Mutations in a minibinder against an ASCH domain-containing protein

The target is an ASCH domain-containing protein, or possibly one domain of it: MRYEMGLYNKPFQSIQLGKKVYEVRLYDRKRQLIKQDDEIVFTNLTTAETMAVKVTEIKRYESFKAMYEQIDKKLFDCEELSIKEMLESTYGIYTKEQEKEWGTVAIGVEVIK

The starting minibinder has the sequence: QASGLSFEEAAEFLEREKKAFDFFGSEEDIEYHFERRGLSEEFLRLMRRYMEAKNEREKRRIVREFRRLLRSQ

Co-folded model of the target and the binder:
């Protein structure tokens, strides 16, 4: 299956350069459809550039804290942030209620040439 | 409303929001998040500009615009 998603410039470029290997989301209904070997086409919301990636891995966690403690920060391109800072950024977007309801997922991605 | 945010408080708010957007960056999550928080479309457009600001002078200008937006609401 092929999915389409928009990304702002910084995370788009990070995936494009191979620095960000895992996309971080709630395991909501849309993400539950995504399987290993599916394709995602990202659109850069700033430049309109597109990039196709292959889903290499689906890793589910009960919480973002568990995810960030188990996956090397380099693979989110967040080496300069503490886990506390990553969680602060995360809960600026998602709520604890959403996390409890859906759980979380790290989606491994690799650029398709 | 009557007081609004200081320049420093507004700058800290926008920087915190930018860090979240730089980490997640998904249009769907950001729009969904702002809709649930009741943030205006004007704030979303301002935030997009802040994320793309080239230098500190431009950032400071956008912080001032943000403070003005808050006072007008």
């Amino acid at each position: 299956m092929r999915y389409e998603m928009g990304l702002y410039n910084k995370p788009f470029q990070s995936i494009q350069l191979g620095k960000k290997v895992y996309e971080v989301r709630l395991y909501d209904r849309k993400r539950q459809l995504i399987k290993q070997d599916d394709e995602i086409v990202f659109t850069n919301l700033t430049t309109a550039e597109t990039m196709a990636v292959k889903v290499t891995e689906i890793k589910r966690y009960e919480s973002f804290k568990a995810m960030y403690e188990q996956i090397d920060k380099k693979l989110f391109d967040c080496e300069e942030l503490s886990i506390k800072e990553m969680l602060e950024s995360t809960y600026g977007i998602y709520t604890k209620e959403q996390e409890k309801e859906w759980g979380t997922v790290a989606i491994g991605v690799e650029v398709i040439k | 409303q009557a007081s609004g945010l200081s320049f420093e408080e507004a700058a800290e708010f926008l920087e915190r929001e930018k860090k979240a957007f730089d980490f997640f960056g998904s249009e769907e999550d950001i729009e969904y998040h702002f809709e649930r928080r009741g943030l205006s479309e004007e704030f979303l457009r301002l935030m997009r500009r802040y994320m793309e600001a080239k230098n500190e002078r431009e950032k400071r200008r956008i912080v001032r615009e943000f403070r003005r937006l808050l006072r007008s609401q």

All structures and outcomes described here are computed predictions, and none has been checked by experiment.

The first mutant changes binder Lys19 to Tyr and comes out behind the starting design in the prediction. Lys19, in helix 1, only grazes target Ser89. The mutant cannot be placed reliably on the target, so the contacts leave the loss unexplained.

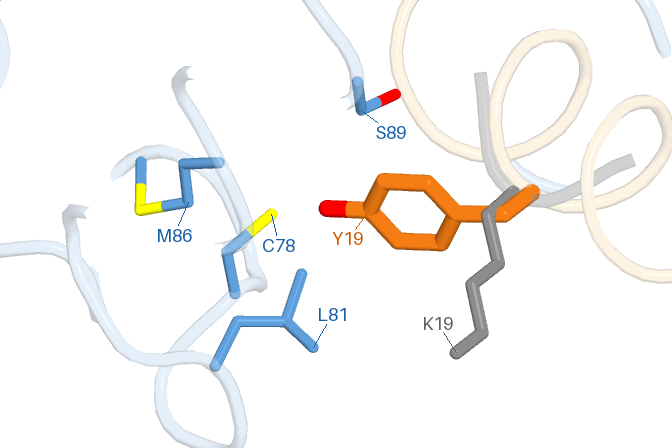
Lys19 to Tyr near target Met86 and Ser89, with the old side chain gray, the new one orange and target residues blue. The close-ups each come from a single predicted structure, whose polar contacts are dashed; some don't hold up in repeat predictions, and the text doesn't count them.

Changing binder Phe24 to Leu and His33 to Ala leaves predicted binding about the same, and the starting design stays. Leucine keeps the ring's largely hydrophobic contacts with target Val24, Thr90, Ile93 and Tyr94. Alanine, in helix 2, still touches target Ile93 but lacks histidine's hydrogen bonds to the backbone of Gly92 and Ile93.

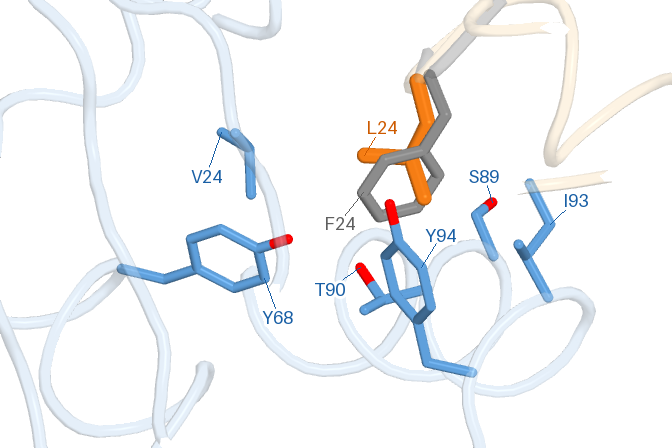
Phe24 to Leu among target Val24, Thr90, Ile93 and Tyr94.

With binder Ser26 to Tyr and Glu27 to Val, the modelled interface deteriorates. Ser26 lies in the loop after helix 1 and brushes target Gly6, Leu7 and Arg25, while Glu27 pairs its backbone with target Gly6 and rests against Leu45. Tyrosine may be too bulky for this loop, but the mutant's placement is uncertain and neither mutation is isolated.

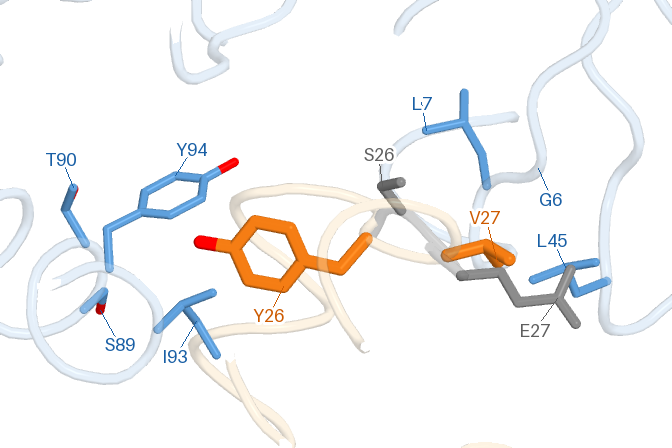
Ser26 to Tyr and Glu27 to Val, with target Gly6, Leu7 and Leu45.

Mutating binder Phe23 to Asp reduces predicted binding. The ring, on helix 1, lies against target Tyr68, Phe76, Cys78 and Met86. No dependable arrangement emerges for aspartate, but a short, charged side chain is probably a poor partner for this aromatic and sulfur-rich patch.

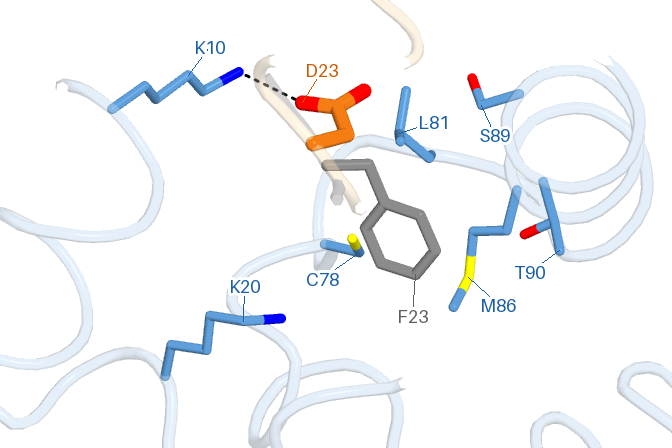
Phe23 to Asp beside target Cys78, Leu81 and Met86.

When the mutation is binder Glu28 to Trp, the modelled interaction gets weaker. This helix 2 glutamate forms salt bridges with target Lys30 and Arg31. Tryptophan's position is unresolved, though exchanging a complementary charge for a bulky neutral ring is a plausible cost.

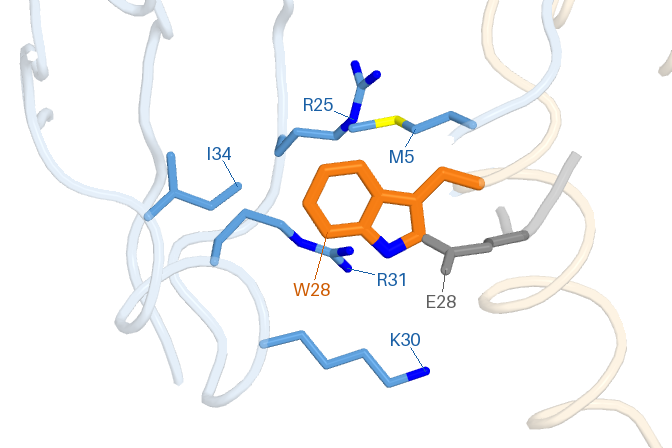
Glu28 to Trp near target Arg25, Lys30 and Arg31.

Binder His33 to Asn comes out roughly level with the starting design in the prediction and is not kept. Asparagine retains the contact and backbone hydrogen bond with target Ile93 but loses Gly92. Elsewhere, binder Ile30 reaches target Ile93, while binder Glu28 stops resting against target Lys30 and binder Asp29 loses its salt bridge to target Arg25. These shifts may cancel.

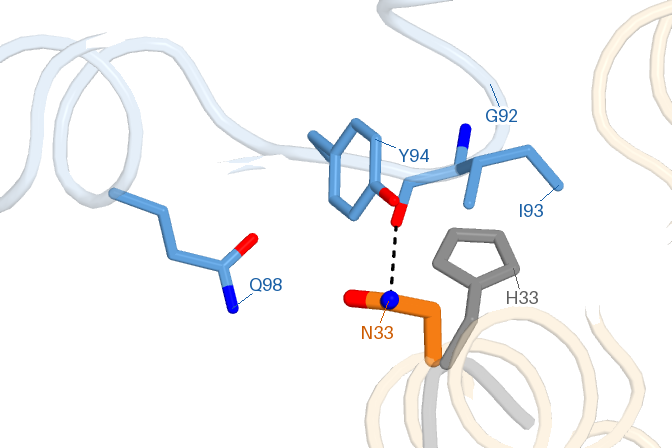
His33 to Asn beside target Gly92, Ile93 and Tyr94.

Changing binder Asp29 to Gln leaves predicted binding essentially unchanged, so aspartate stays. It forms a salt bridge with target Arg25 and both touches and hydrogen-bonds to Tyr94. Glutamine lacks the charge, and with no trustworthy placement for the mutant, the apparent tolerance is unexplained.

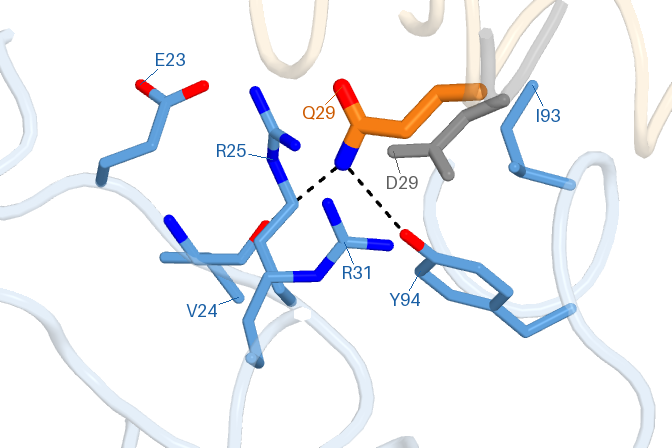
Asp29 to Gln among target Arg25, Arg31 and Tyr94.

With binder His33 to Ala alone, the modelled interface improves greatly, and this becomes the best design so far. Alanine gives up histidine's hydrogen bonds but stays against target Ile93. Binder Arg36 now bonds to the backbone of that isoleucine and lies against target Thr95, suggesting that the smaller residue lets helix 2 settle differently. The gain comes despite lost packing at binder Ala20, Phe21 and Glu28, and despite binder Lys18 approaching the like-charged target Lys10. The earlier pairing with Leu24 brings no gain, so leucine appears to offset the benefit in that setting.

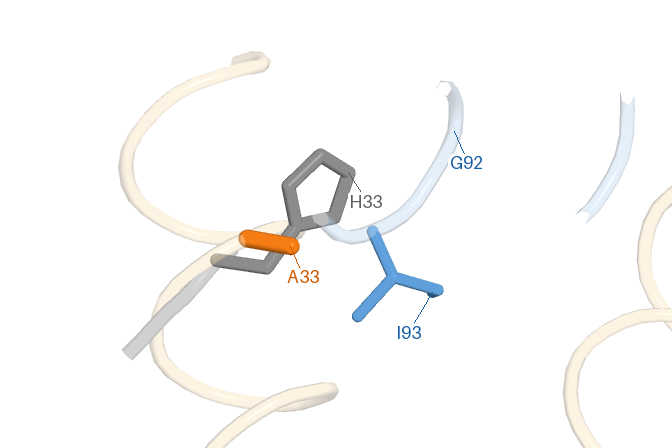
His33 to Ala beside target Gly92 and Ile93.

On the Ala33 design, binder Arg37 to Leu and Leu69 to Val together sharply reduce predicted binding. Arg37, in helix 2, donates a hydrogen bond to the backbone of target Gly92, which a leucine side chain cannot do. Leu69, in helix 4, has no lasting target contact. Position 37 is the likelier cause, but this mutant does not separate the two and its geometry is uncertain.

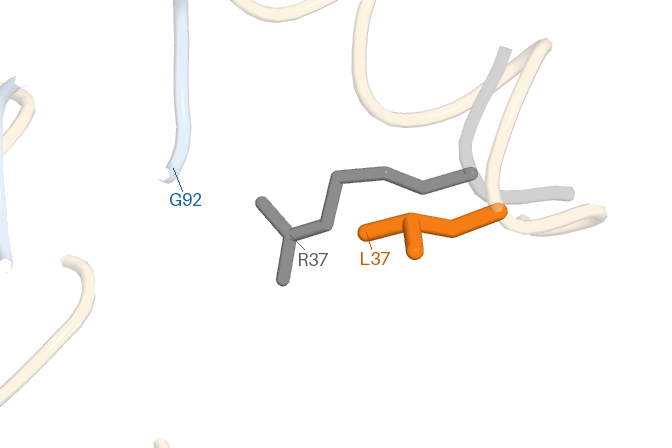
Arg37 to Leu near target Gly92, with the mutant laid onto the earlier design's pose.

Binder Arg67 to Met makes little difference to the modelled interaction and is not carried forward. Neither side chain engages the target consistently from helix 4, although binder Ile30 gains a contact with target Ile93.

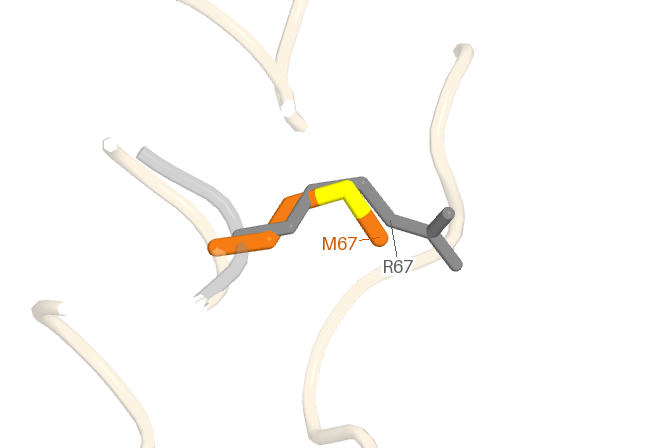
Arg67 to Met, with no target residue near enough to draw.

Mutating binder Arg36 to Tyr makes the modelled interaction much weaker. Arginine supplies the hydrogen bond to the backbone of target Ile93 and the contact with Thr95 that appear alongside binder Ala33. The mutant has no well-defined placement, and a rigid ring probably cannot reproduce arginine's flexible reach.

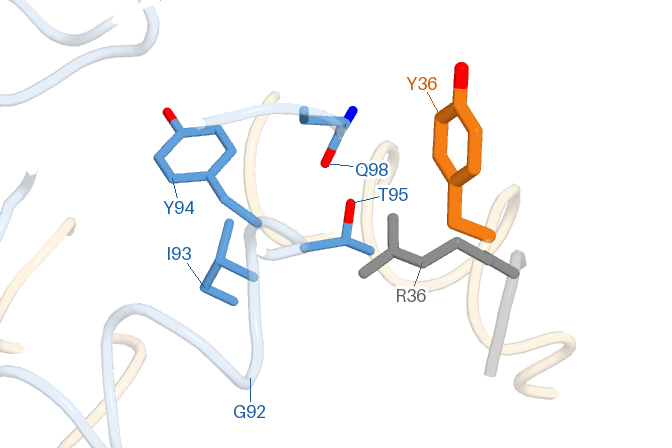
Arg36 to Tyr, superimposed on the earlier design's pose, near target Ile93 and Thr95.

The mutant combining binder Glu27 to Arg and Arg37 to Leu comes out far behind in the prediction. It reverses a charge beside target Gly6 and Leu45 and again removes the side chain that bonds to target Gly92. Its new contacts cannot be read reliably, and the share due to Arg27 is unknown.

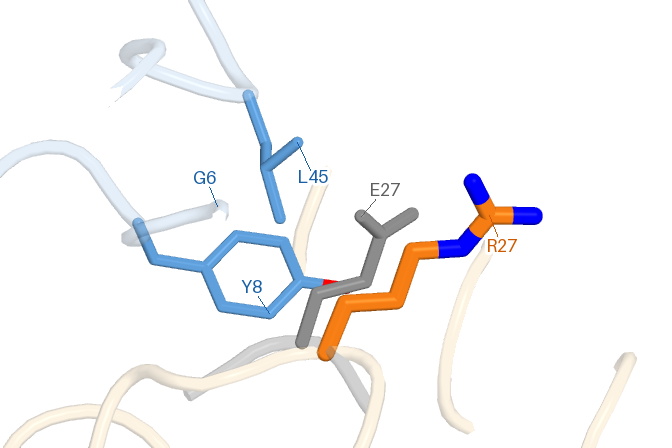
Glu27 to Arg near target Gly6, Tyr8 and Leu45.

With binder Ala20 to Thr and Met51 to Tyr, predicted binding is reduced. Threonine keeps alanine's contact with target Ile93, and tyrosine, in helix 3, keeps methionine's contact with target Tyr8 while adding a hydrogen bond to the Lys10 backbone. Binder Lys18 also moves away from that lysine. However, binder Asp22 loses its salt bridge to target Lys10, and binder Phe23 loses touch with target Phe76. These losses may outweigh the gains, though neither mutation can be singled out.

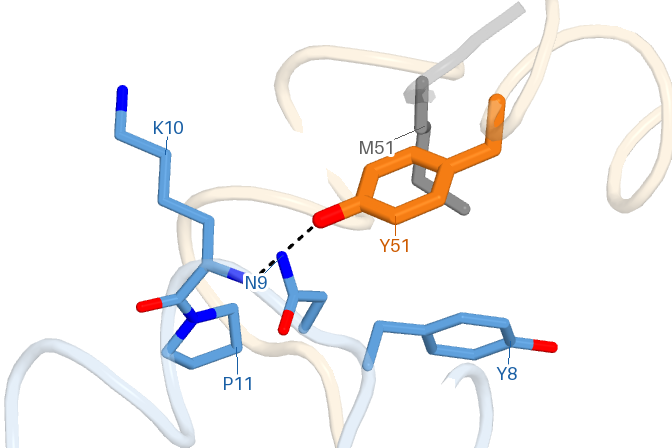
Met51 to Tyr beside target Tyr8, Asn9, Lys10 and Pro11.

Binder Phe24 to Leu with Glu27 to Val makes the modelled interaction stronger, and both join Ala33 in the best design so far. Leucine has the same target partners as phenylalanine. Valine preserves the backbone pairing with target Gly6 and the contact with Leu45, and now also nestles against Gly6, Leu7 and Tyr8. Binder Ala20, Ser26 and Ile30 gain contacts with target Ser89, Arg25 and Ile93, respectively. A compact, branched hydrophobic residue plausibly suits this stretch of the target better than glutamate, but valine is not tested alone, so the credit belongs to the pair.

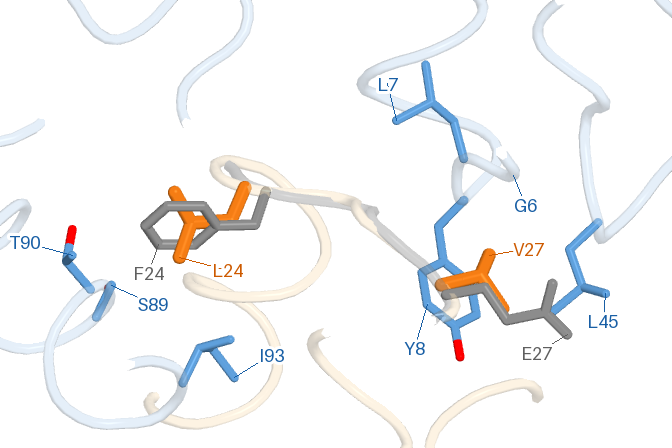
Phe24 to Leu and Glu27 to Val, with target Gly6, Leu7, Tyr8, Leu45 and Ile93.

When binder Arg37 to Leu is made alone on this new design, the modelled interface deteriorates severely. This isolates the mutation shared by two earlier double mutants. Although the resulting complex is poorly defined, the result suggests that arginine's hydrogen bond to the backbone of target Gly92 is an important anchor.

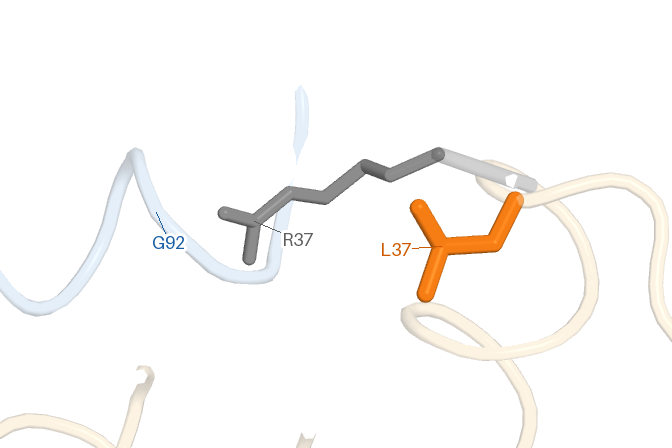
Arg37 to Leu overlaid on the earlier design's pose, beside target Gly92.

Binder Phe21 to Ile comes out ahead in the prediction and is carried forward. Both side chains reach target Tyr8 from helix 1. Binder Glu28 meanwhile trades its salt bridge with target Lys30 for a hydrogen bond to the backbone of target Gly6. The smaller residue may allow a closer fit, but the contacts do not clearly explain the gain.

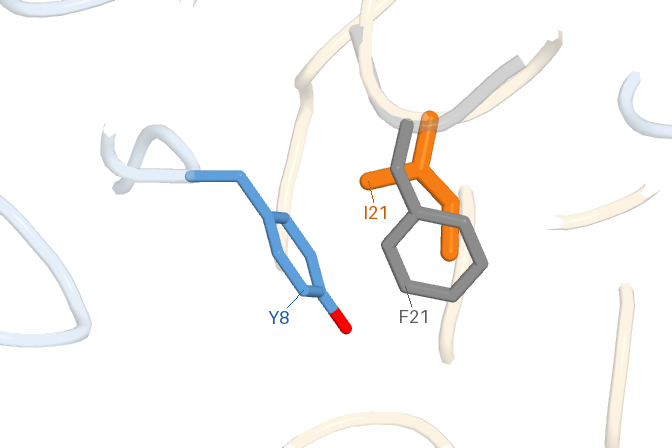
Phe21 to Ile beside target Tyr8.

Changing binder Phe23 to Leu leaves predicted binding about level, and phenylalanine is retained. Leucine keeps the backbone hydrogen bond to target Lys20 and the contacts with Cys78 and Met86, but no longer reaches Tyr68 or Phe76. A new hydrogen bond and contact between binder Glu52 and target Asn9 may compensate, although binder Lys18 again nears target Lys10.

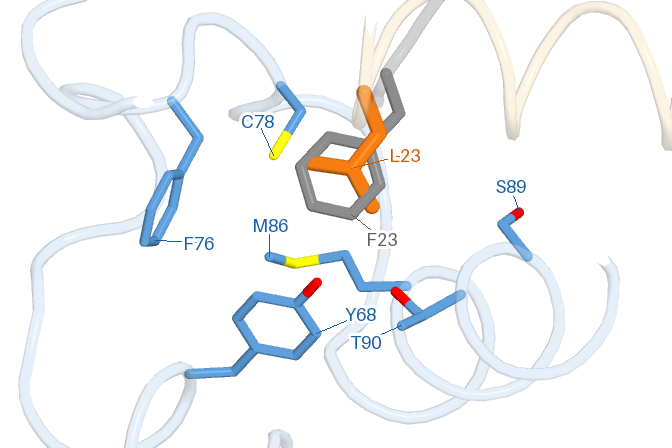
Phe23 to Leu among target Tyr68, Phe76, Cys78 and Met86.

The best design overall carries Phe21 to Ile, Phe24 to Leu, Glu27 to Val and His33 to Ala. Its interface is confidently modelled, and it comes out far ahead of the starting design in the prediction. Its sequence is: QASGLSFEEAAEFLEREKKAIDFLGSVEDIEYAFERRGLSEEFLRLMRRYMEAKNEREKRRIVREFRRLLRSQ

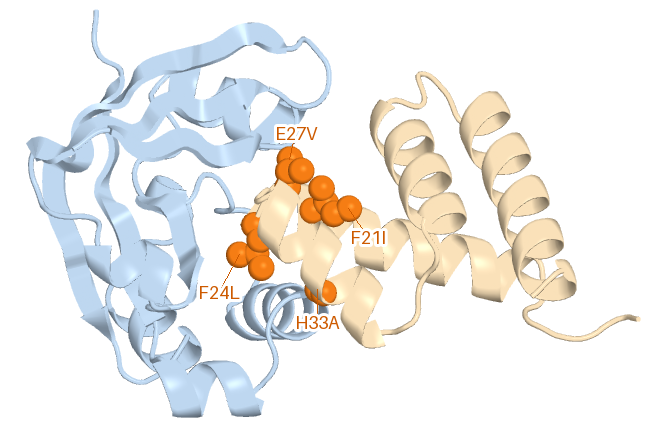
The final complex, with the target pale blue, the binder pale orange and the side chains that differ from the start as orange spheres.

Against this target, the predictions favor hydrophobic side chains around the turn between the binder's first two helices. Binder position 23 accepts phenylalanine or leucine against target Cys78 and Met86, and Ile21 is preferred to phenylalanine against target Tyr8. Binder Leu24 and Val27 are favored as a pair, the first facing target Val24, Ile93 and Tyr94, and the second Gly6 to Tyr8. Backbone hydrogen bonds from binder Gly25 and Val27 to target Tyr8 and Gly6 accompany this packing.

Along helix 2, the predictions favor a small alanine at binder position 33 and arginines at 36 and 37, which reach the target segment from Gly92 to Thr95. They disfavor tyrosine at 36 and leucine at 37 most strongly, and also count against aspartate at 23, tyrosine at 19 and tryptophan at 28.